A nanobody against an archaeal CooT protein

The starting design was a nanobody modelled against the strands and loops of an archaeal CooT family nickel-binding protein.

Starting nanobody: QVQLVESGGGLVQAGGSLRLSCAASGSISDVLRSGWYRQAPGKQRELVATIASSGSTNYADSVKGRFTISRDNAKNTVYLQMNSLKPEDTAVYYCRHYIFQSRTLRDYWGQGTQVTVSS

Target: MCEFVVYLEEKGSKEREVVTREVIKAKKRDGKTVLMDASGNVTQVEHASIEVVDTLMQELVLRKER

Structure prediction before any mutation:
């Protein structure tokens, strides 16, 4: 199963933080990025978009839209 | 609901020190990242320092070696120790916390605290 680590990057910073792990589904909904892990747990990130999908490293990078 | 309370700003002479505090209270599951930003009149808000839940820190080049960010996880509080202050450090300082609340990650800003460094 392709499971992704999701990071949040801040505009203007090189640092990124792990939001959640083992994500198998991501979608944009009502200004939020909605993440579902392999156990079915849902995590939401307000005002963020997916900036990078790296299937080789299995990473998703989110960035705040504001 | 989450509330941020900043304190520690004020007027200080060049070469002096100040310690800023920013406590987050309310329904908090976890704090992913905390940081300090500043905005001088007529300028854009700029990053000063961040600290991750892991303890990893990042600093703007202009403050490296003079400022130290730290956090107290038990109190959900972030600190900025500002030493060797210069007039160029004069700004409104804002704290920011990235907070999980009911599995939703949202960023919160403090109200700002004025730091004035006189020559």
């Amino acid at each position: 199963m392709c499971e992704f680590v999701v990071y949040l990057e801040e505009k203007g910073s090189k640092e990124r933080e792990v939001v959640t792990r083992e994500v198998i589904k991501a979608k944009k909904r009502d200004g939020k990025t909605v993440l579902m892990d392999a156990s079915g747990n849902v995590t939401q990130v307000e005002h963020a978009s997916i900036e990078v999908v790296d299937t080789l490293m299995q990473e998703l990078v989110l960035r705040k839209e504001r | 609901q989450v509330q941020l309370v900043e304190s520690g700003g004020g007027l200080v002479q060049a070469g002096g020190s100040l310690r800023l505090s920013c406590a987050a209270s309310g329904s908090i599951s976890d704090v992913l990242r905390s940081g300090w930003y500043r905005q001088a009149p007529g300028k854009q808000r700029e990053l000063v320092a961040t600290i991750a839940s892991s303890g990893s820190t990042n600093y703007a080049d202009s403050v490296k070696g003079r400022f130290t960010i730290s956090r107290d996880n038990a109190k959900n509080t972030v600190y900025l120790q500002m030493n060797s202050l210069k007039p160029e450090d004069t700004a409104v300082y804002y704290c920011r916390h990235y907070i999980f609340q009911s599995r939703t990650l949202r960023d919160y800003w403090g109200q700002g605290t004025q730091v004035t460094v006189s020559s």

All structures and outcomes were computed rather than measured, with each effect drawn from a comparison of predicted complexes. Numbering runs sequentially along each chain and follows no antibody scheme.

The nanobody's CDR3 lay along a target strand, where its Arg103 and Leu105 paired backbone to backbone with the stretch from Gln44 to Glu46. Its Arg106 and Asp107 formed salt bridges with target Glu46 and Lys64, respectively. Elsewhere, binder Leu32, Arg33, Tyr37, Arg96 and parts of CDR2 faced an acidic target loop carrying Glu10, Glu15 and Glu17. Each round introduced mutations into the best nanobody so far, called the incumbent.

Round 1. Asn58Pro, Leu105Met and Asp107Gly together were predicted to weaken binding greatly. Asn58 had rested against target Glu15, Leu105 against target Val19 and Val45, and Asp107 had paired with target Lys64. The variant could not be placed reliably. Proline restricts the backbone, methionine is more flexible than leucine and glycine removes the acid, but the blame could not be divided among them.

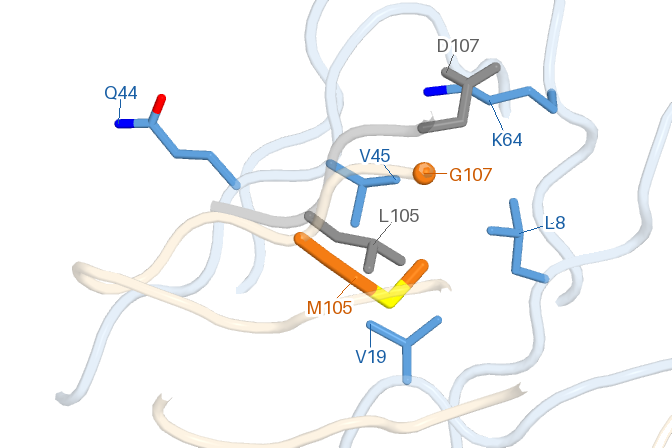
Leu105Met and Asp107Gly near target Val19, Val45 and Lys64, with old side chains gray, new ones orange and target residues blue. Only one of the repeated predictions is pictured each time, with dashes for its possible hydrogen bonds; the discussion ignores those that don't recur across predictions.

Round 2. Arg33Lys, in CDR1, scored above the starting design and became the incumbent. Arginine had formed salt bridges with target Glu10 and Glu17, whereas lysine kept the Glu10 bridge and merely leaned on Glu17. Binder Arg96 gained a hydrogen bond to the backbone of target Arg66, and binder Tyr98 replaced Tyr37 in packing against Glu10. The benefit may have come from these neighboring adjustments.

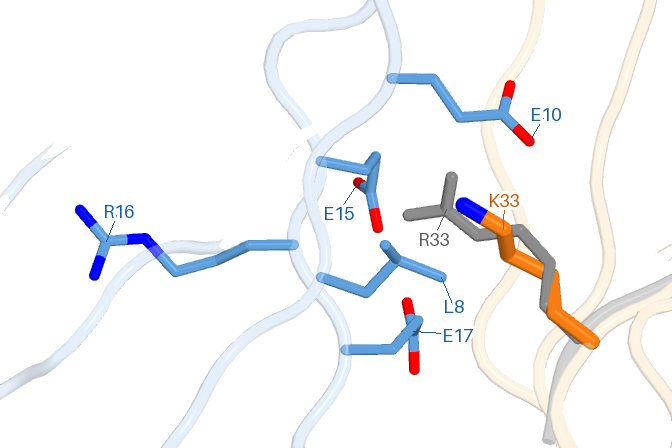
Arg33Lys beside target Glu10, Glu15 and Glu17.

Round 3. Thr104Ile, in CDR3, was predicted to be neutral and was not kept. Both side chains lay against target Gln44 and Glu46. Both are also beta-branched and well suited to strands, which may be why the exchange mattered little.

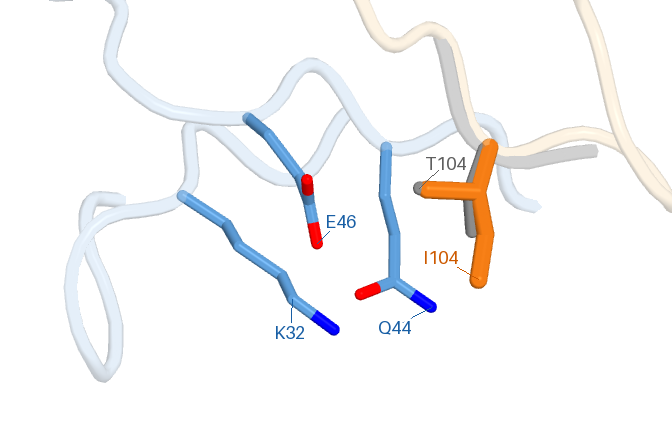
Thr104Ile with target Lys32, Gln44 and Glu46.

Round 4. Asp107Ser was expected to hurt binding, so the aspartate stayed. Near the end of CDR3, it had both pressed against target Lys64 and formed a salt bridge with it. The shorter, uncharged serine hardly reached that lysine, suggesting that the charge pair was useful.

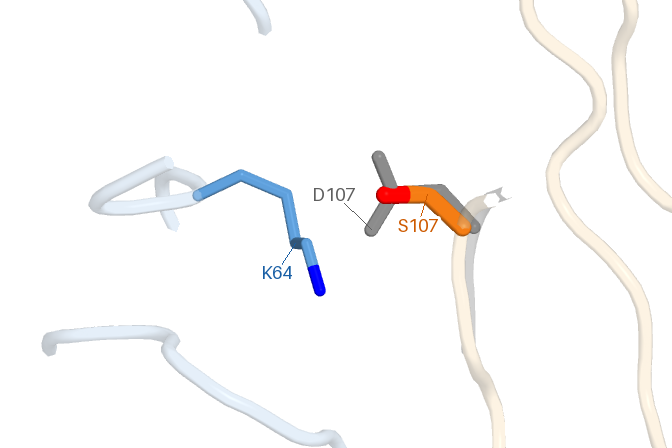
Asp107Ser opposite target Lys64.

Round 5. Asp107Tyr scored far below the incumbent. No dependable arrangement of the complex emerged, leaving the tyrosine's contacts unknown. Like serine, it could not supply a negative charge for target Lys64, and its bulk may have added a further penalty.

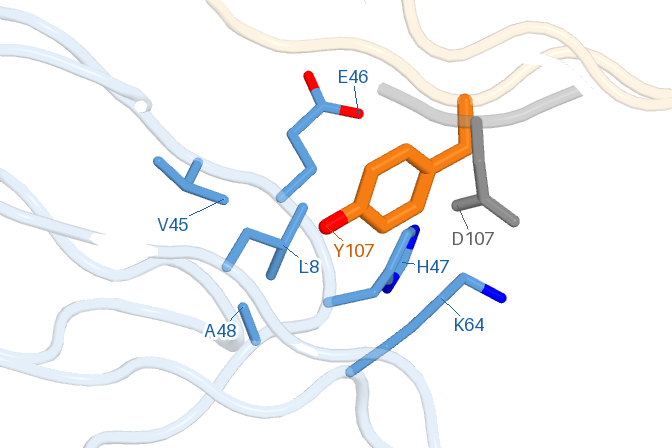
Asp107Tyr among target Leu8, Val45, Glu46 and Lys64.

Round 6. With Arg103Tyr in CDR3, the nanobody was predicted to bind much more weakly. Arg103 had hydrogen-bonded to target Thr43 and the backbone of Val42, besides pairing its own backbone with that of Gln44. The variant's position was uncertain, but a rigid ring plausibly could not reproduce the reach and hydrogen bonding of arginine along this strand.

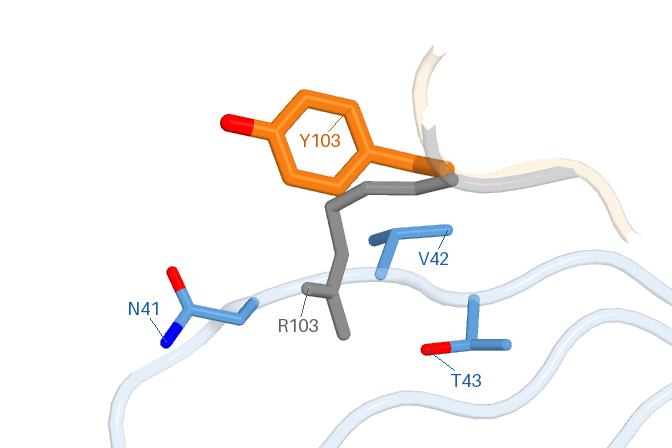
Arg103Tyr alongside target Asn41, Val42 and Thr43.

Round 7. Leu105Glu was predicted to be strongly deleterious. Leucine had nestled against target Val19 and Val45 while its backbone paired with the target strand. The variant found no convincing placement, probably because a carboxylate is costly to bury among hydrophobic side chains, particularly near the target's acidic Glu46.

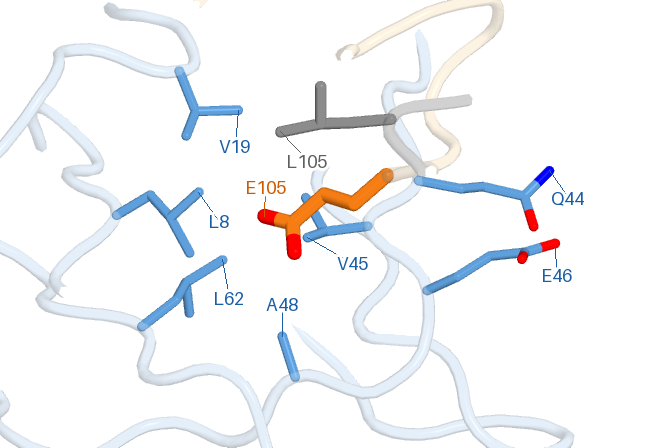
Leu105Glu, overlaid on the earlier design's pose, near target Val19, Val45 and Glu46.

Round 8. Thr57Ile, in CDR2, was predicted to strengthen binding and was carried forward. Threonine had only grazed target Glu15, and isoleucine made no lasting contact with the target. Binder Tyr37 regained its packing against target Glu10, while binder Arg96 lost its bond to target Arg66. These contacts did not clearly explain the gain.

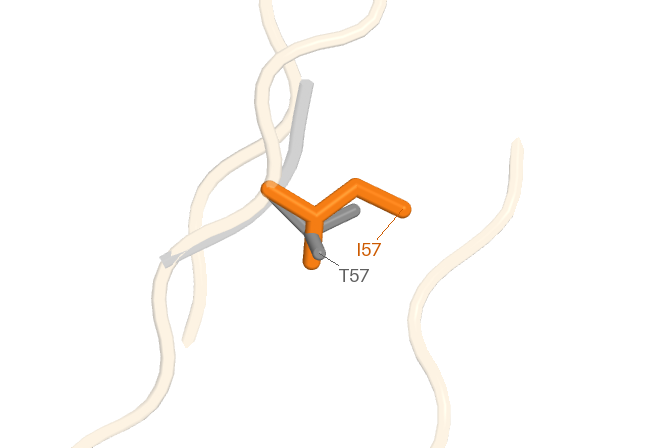
Thr57Ile, with no target residue close enough to be drawn.

Round 9. Ala52Leu, Ser54Pro and Arg96Gln, made together, scored far below the incumbent. In CDR2, Ala52 had sat against target Glu17 and Ser54 had brushed it, while Arg96 in CDR3 had formed a salt bridge with target Glu10. The new complex was too uncertain to interpret. Crowding, a constrained loop and the lost charge were all possible causes.

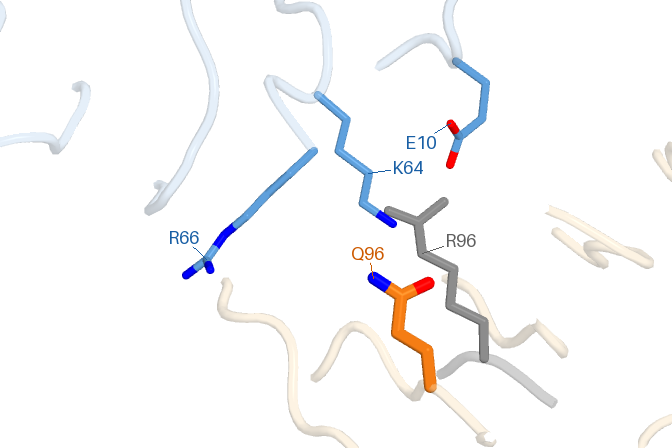
Arg96Gln with target Glu10, Lys64 and Arg66.

Round 10. Leu32Tyr, in CDR1, gave a design predicted to bind more tightly, and it became the incumbent. Leucine had touched only target Glu17. Tyrosine spread across target Leu8, Glu17, Val18 and Val19 and hydrogen-bonded to the Glu17 backbone. Hydrogen bonds also appeared from binder Ser54, Arg96 and Thr104 to target Glu17, Arg66 and Gln44, respectively. The ring probably helped by covering nonpolar surface that leucine had left unused.

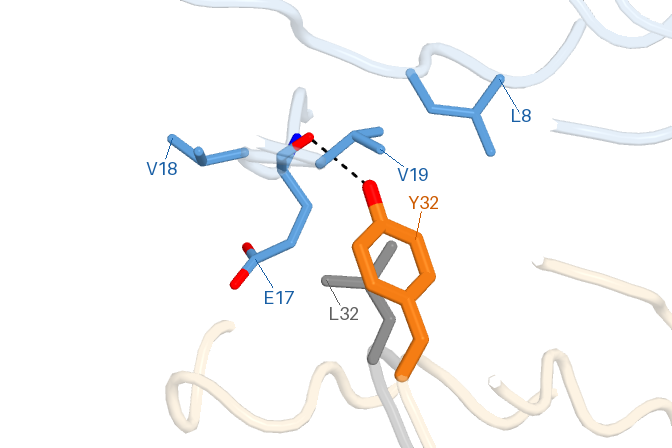
Leu32Tyr against target Leu8, Glu17, Val18 and Val19.

Round 11. The combination of Ser53Ala, Ser56Val and Thr104Lys was expected to hurt badly. Position 53 made no persistent contact before or after, and position 56 went from skimming target Glu17 to resting on Glu15. Lys104 still lay against target Gln44 and Glu46, but it lost threonine's hydrogen bond to Gln44 and brought a positive charge close to target Lys32. Repulsion was a plausible cause, although the lysine was never tested alone.

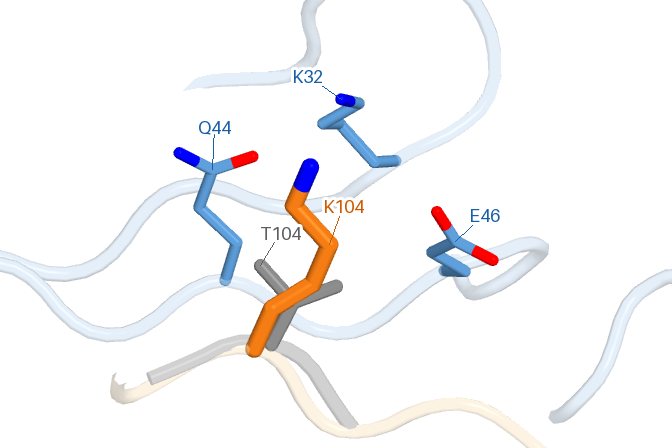
Thr104Lys near target Lys32, Gln44 and Glu46.

Round 12. Ser29Gly left predicted binding about the same, and the incumbent stood. Neither residue at this CDR1 position engaged the target consistently, which fitted the lack of effect.

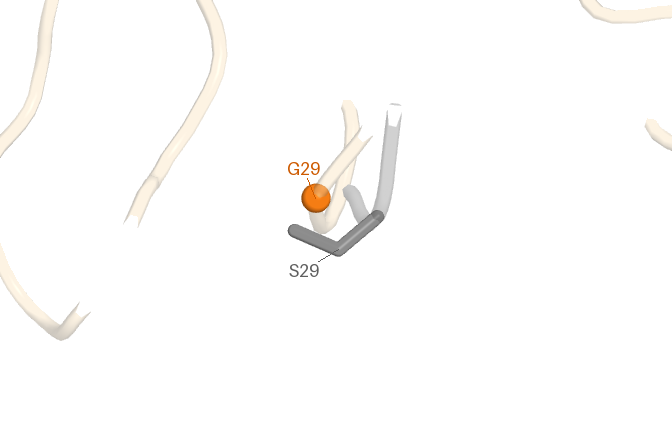
Ser29Gly, with no target residue within drawing range.

Round 13. Tyr32Phe scored about level with the incumbent, so tyrosine remained. Phenylalanine covered the same target residues, Leu8, Glu17, Val18 and Val19, but lacked the hydrogen bond to the Glu17 backbone. This suggested that the ring supplied most of tyrosine's advantage and the hydroxyl little.

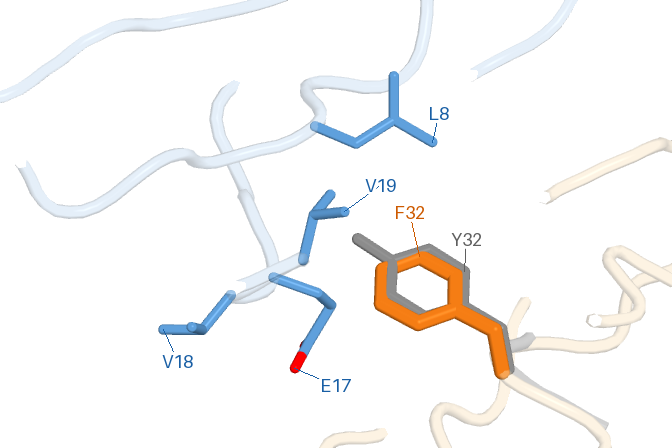
Tyr32Phe beside target Leu8, Glu17, Val18 and Val19.

Round 14. Asp30Ser, Lys33Arg and Thr104Ile were together predicted to be beneficial, and all were carried forward. Position 30 had no stable target contact either way. The restored Arg33 kept lysine's salt bridge to target Glu10, added another to Glu15 and hydrogen-bonded to the Leu8 backbone. Ile104 preserved threonine's packing but lost its bond to target Gln44. Binder Tyr32 also bonded to the Leu8 backbone, and framework Leu47 settled against target Gly12 and Ser13. Since lysine had been favored in round 2, the preference at position 33 may have depended on neighbors such as Tyr32, but no single mutation could be credited.

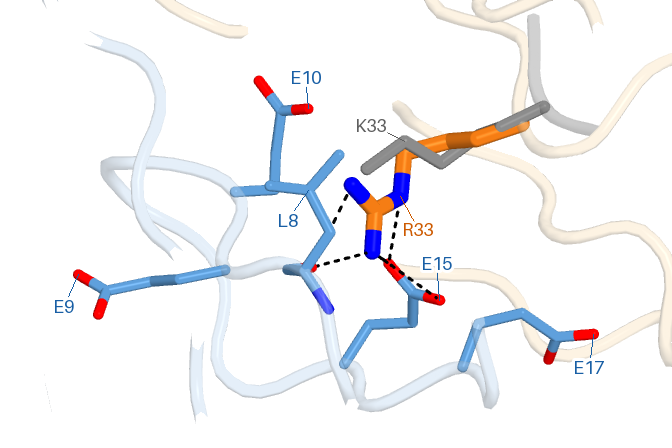
Lys33Arg among target Leu8, Glu10, Glu15 and Glu17.

Round 15. Phe100His, in CDR3, was predicted to weaken binding sharply. Phenylalanine had made only glancing contact with target Val19 and Thr43, and the variant could not be positioned with confidence. So light a contact did not explain the loss, though the hydrophobic ring may have supported the shape of CDR3.

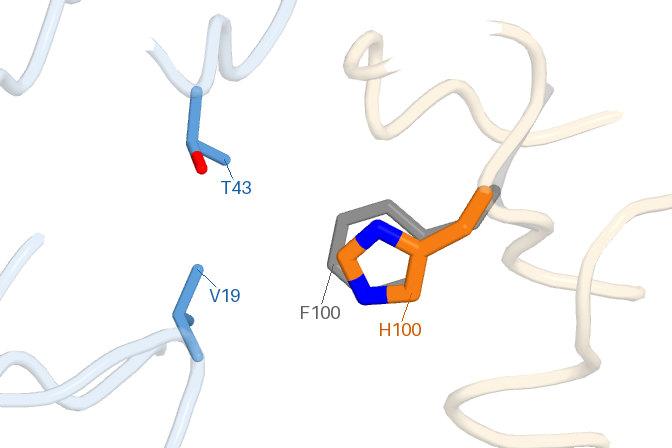
Phe100His near target Val19 and Thr43.

Round 16. Ser54Lys fell far below the incumbent in the predictions. Serine had hydrogen-bonded to target Glu17 through both its side chain and its backbone, whereas lysine scarcely met it. Although the backbone of binder Ser53 picked up a bond to Glu17, binder Arg33 lost its bridge to target Glu15 and Tyr32 its bond to target Leu8. A close fit apparently mattered more here than an opposite charge.

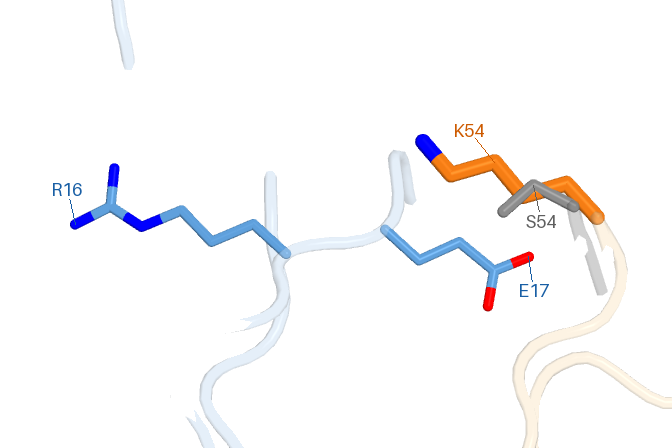
Ser54Lys next to target Arg16 and Glu17.

Round 17. With Thr50Tyr, Arg103Leu and Ile104Gln, the design was predicted to bind far more weakly. Tyr50 in CDR2 kept threonine's contact with target Glu10 and added hydrogen bonds to Ser13 and Glu15. Gln104 traded packing against target Gln44 for a hydrogen bond to Glu46. Leu103 retained the backbone pairing but lost arginine's bonds to target Val42 and Thr43, and binder Arg33 again lost its Glu15 bridge. A cost at position 103 would agree with round 6, but the other mutations may have contributed.

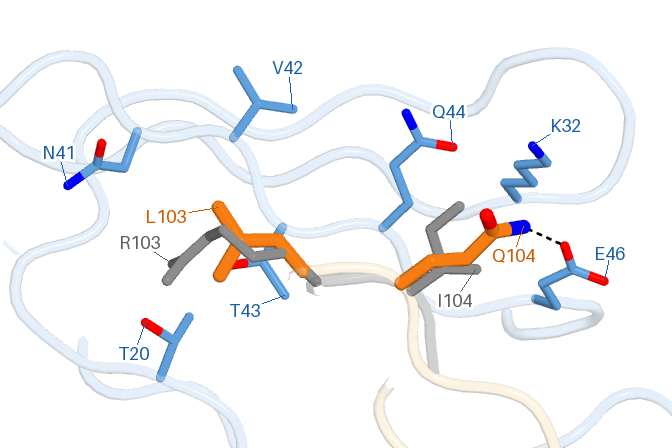
Arg103Leu and Ile104Gln along target Val42, Thr43, Gln44 and Glu46.

Round 18. Ser56Arg was predicted to be deleterious and was dropped. Serine had lightly brushed target Glu15, while arginine formed a salt bridge with Glu17, and binder Asn58 gained a bond to target Ser13. However, binder Thr50 and Ala52 lost their packing against target Glu10 and Glu15, respectively. The new charge pair seemingly did not repay the looser fit of CDR2.

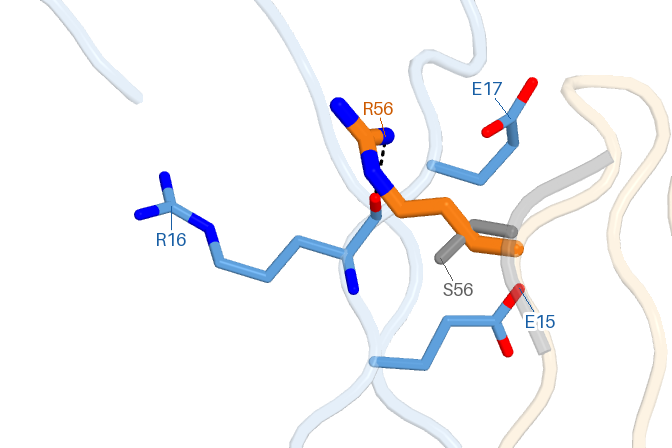
Ser56Arg with target Glu15, Arg16 and Glu17.

Round 19. Tyr32Gln was expected to hurt binding severely. Glutamine still touched target Glu17 and hydrogen-bonded to the Val18 backbone, but it gave up the ring's packing against Leu8, Val18 and Val19. Binder Arg33 and Leu47 also lost contacts with the acidic loop. Together with the leucine and phenylalanine results, this pointed to a need for aromatic surface at position 32.

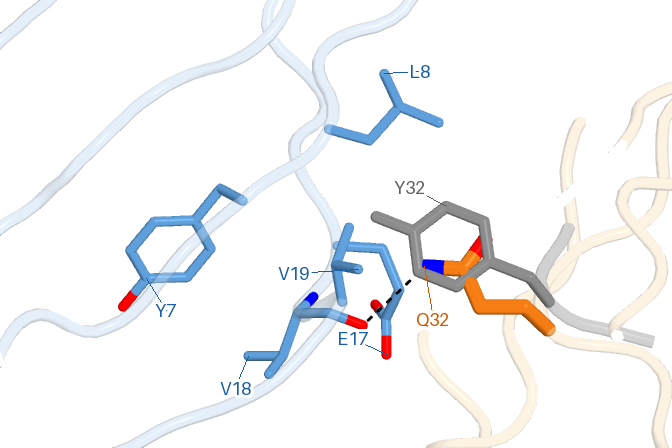
Tyr32Gln facing target Leu8, Glu17, Val18 and Val19.

The best design overall was the incumbent from round 14, which was predicted to bind far more tightly than the start. It carried Asp30Ser, Leu32Tyr, Thr57Ile and Thr104Ile, with position 33 back at its original arginine.

Final nanobody: QVQLVESGGGLVQAGGSLRLSCAASGSISSVYRSGWYRQAPGKQRELVATIASSGSINYADSVKGRFTISRDNAKNTVYLQMNSLKPEDTAVYYCRHYIFQSRILRDYWGQGTQVTVSS

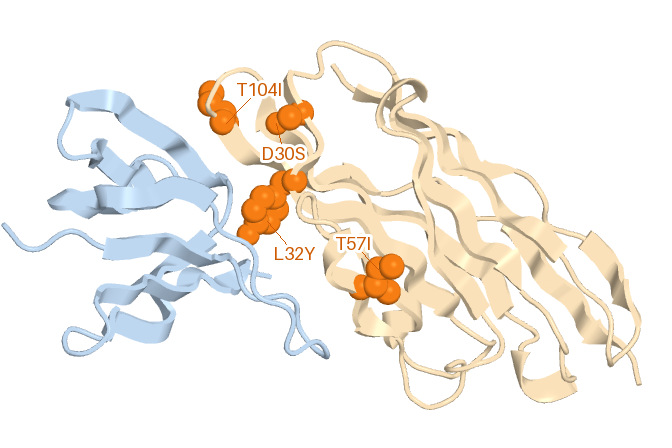
The whole final complex, with the target pale blue, the binder pale orange and side chains that differ from the start as orange spheres.

Against this target, the predictions favored a binder that paired CDR3 with the target strand while also holding the acidic loop. Along CDR3, they favored arginine at 103 for hydrogen bonds to target Val42 and Thr43, hydrophobic leucine at 105 against target Val19 and Val45, and aspartate at 107 opposite target Lys64. Position 104 accepted either threonine or isoleucine. Binder Arg106 paired with target Glu46, although it was never varied.

At the acidic loop, the predictions favored an aromatic ring at binder position 32, reaching across to target Leu8 and Val19. The better designs all kept positive side chains at 33 and 96 for target Glu10, along with small residues at 52, 54 and 56 that presumably let CDR2 sit close. Ile57 and Phe100 were also preferred in the binder, for reasons their contacts left unclear.

The changes to avoid, by these predictions, were burying a charge at 105, removing the acid at 107, replacing Arg103 or Phe100, losing the ring at 32 and possibly placing lysine at 104. Despite the loop's acidity, long positive side chains at 54 and 56 were disfavored, so complementary charge appeared useful only where it preserved the surrounding fit.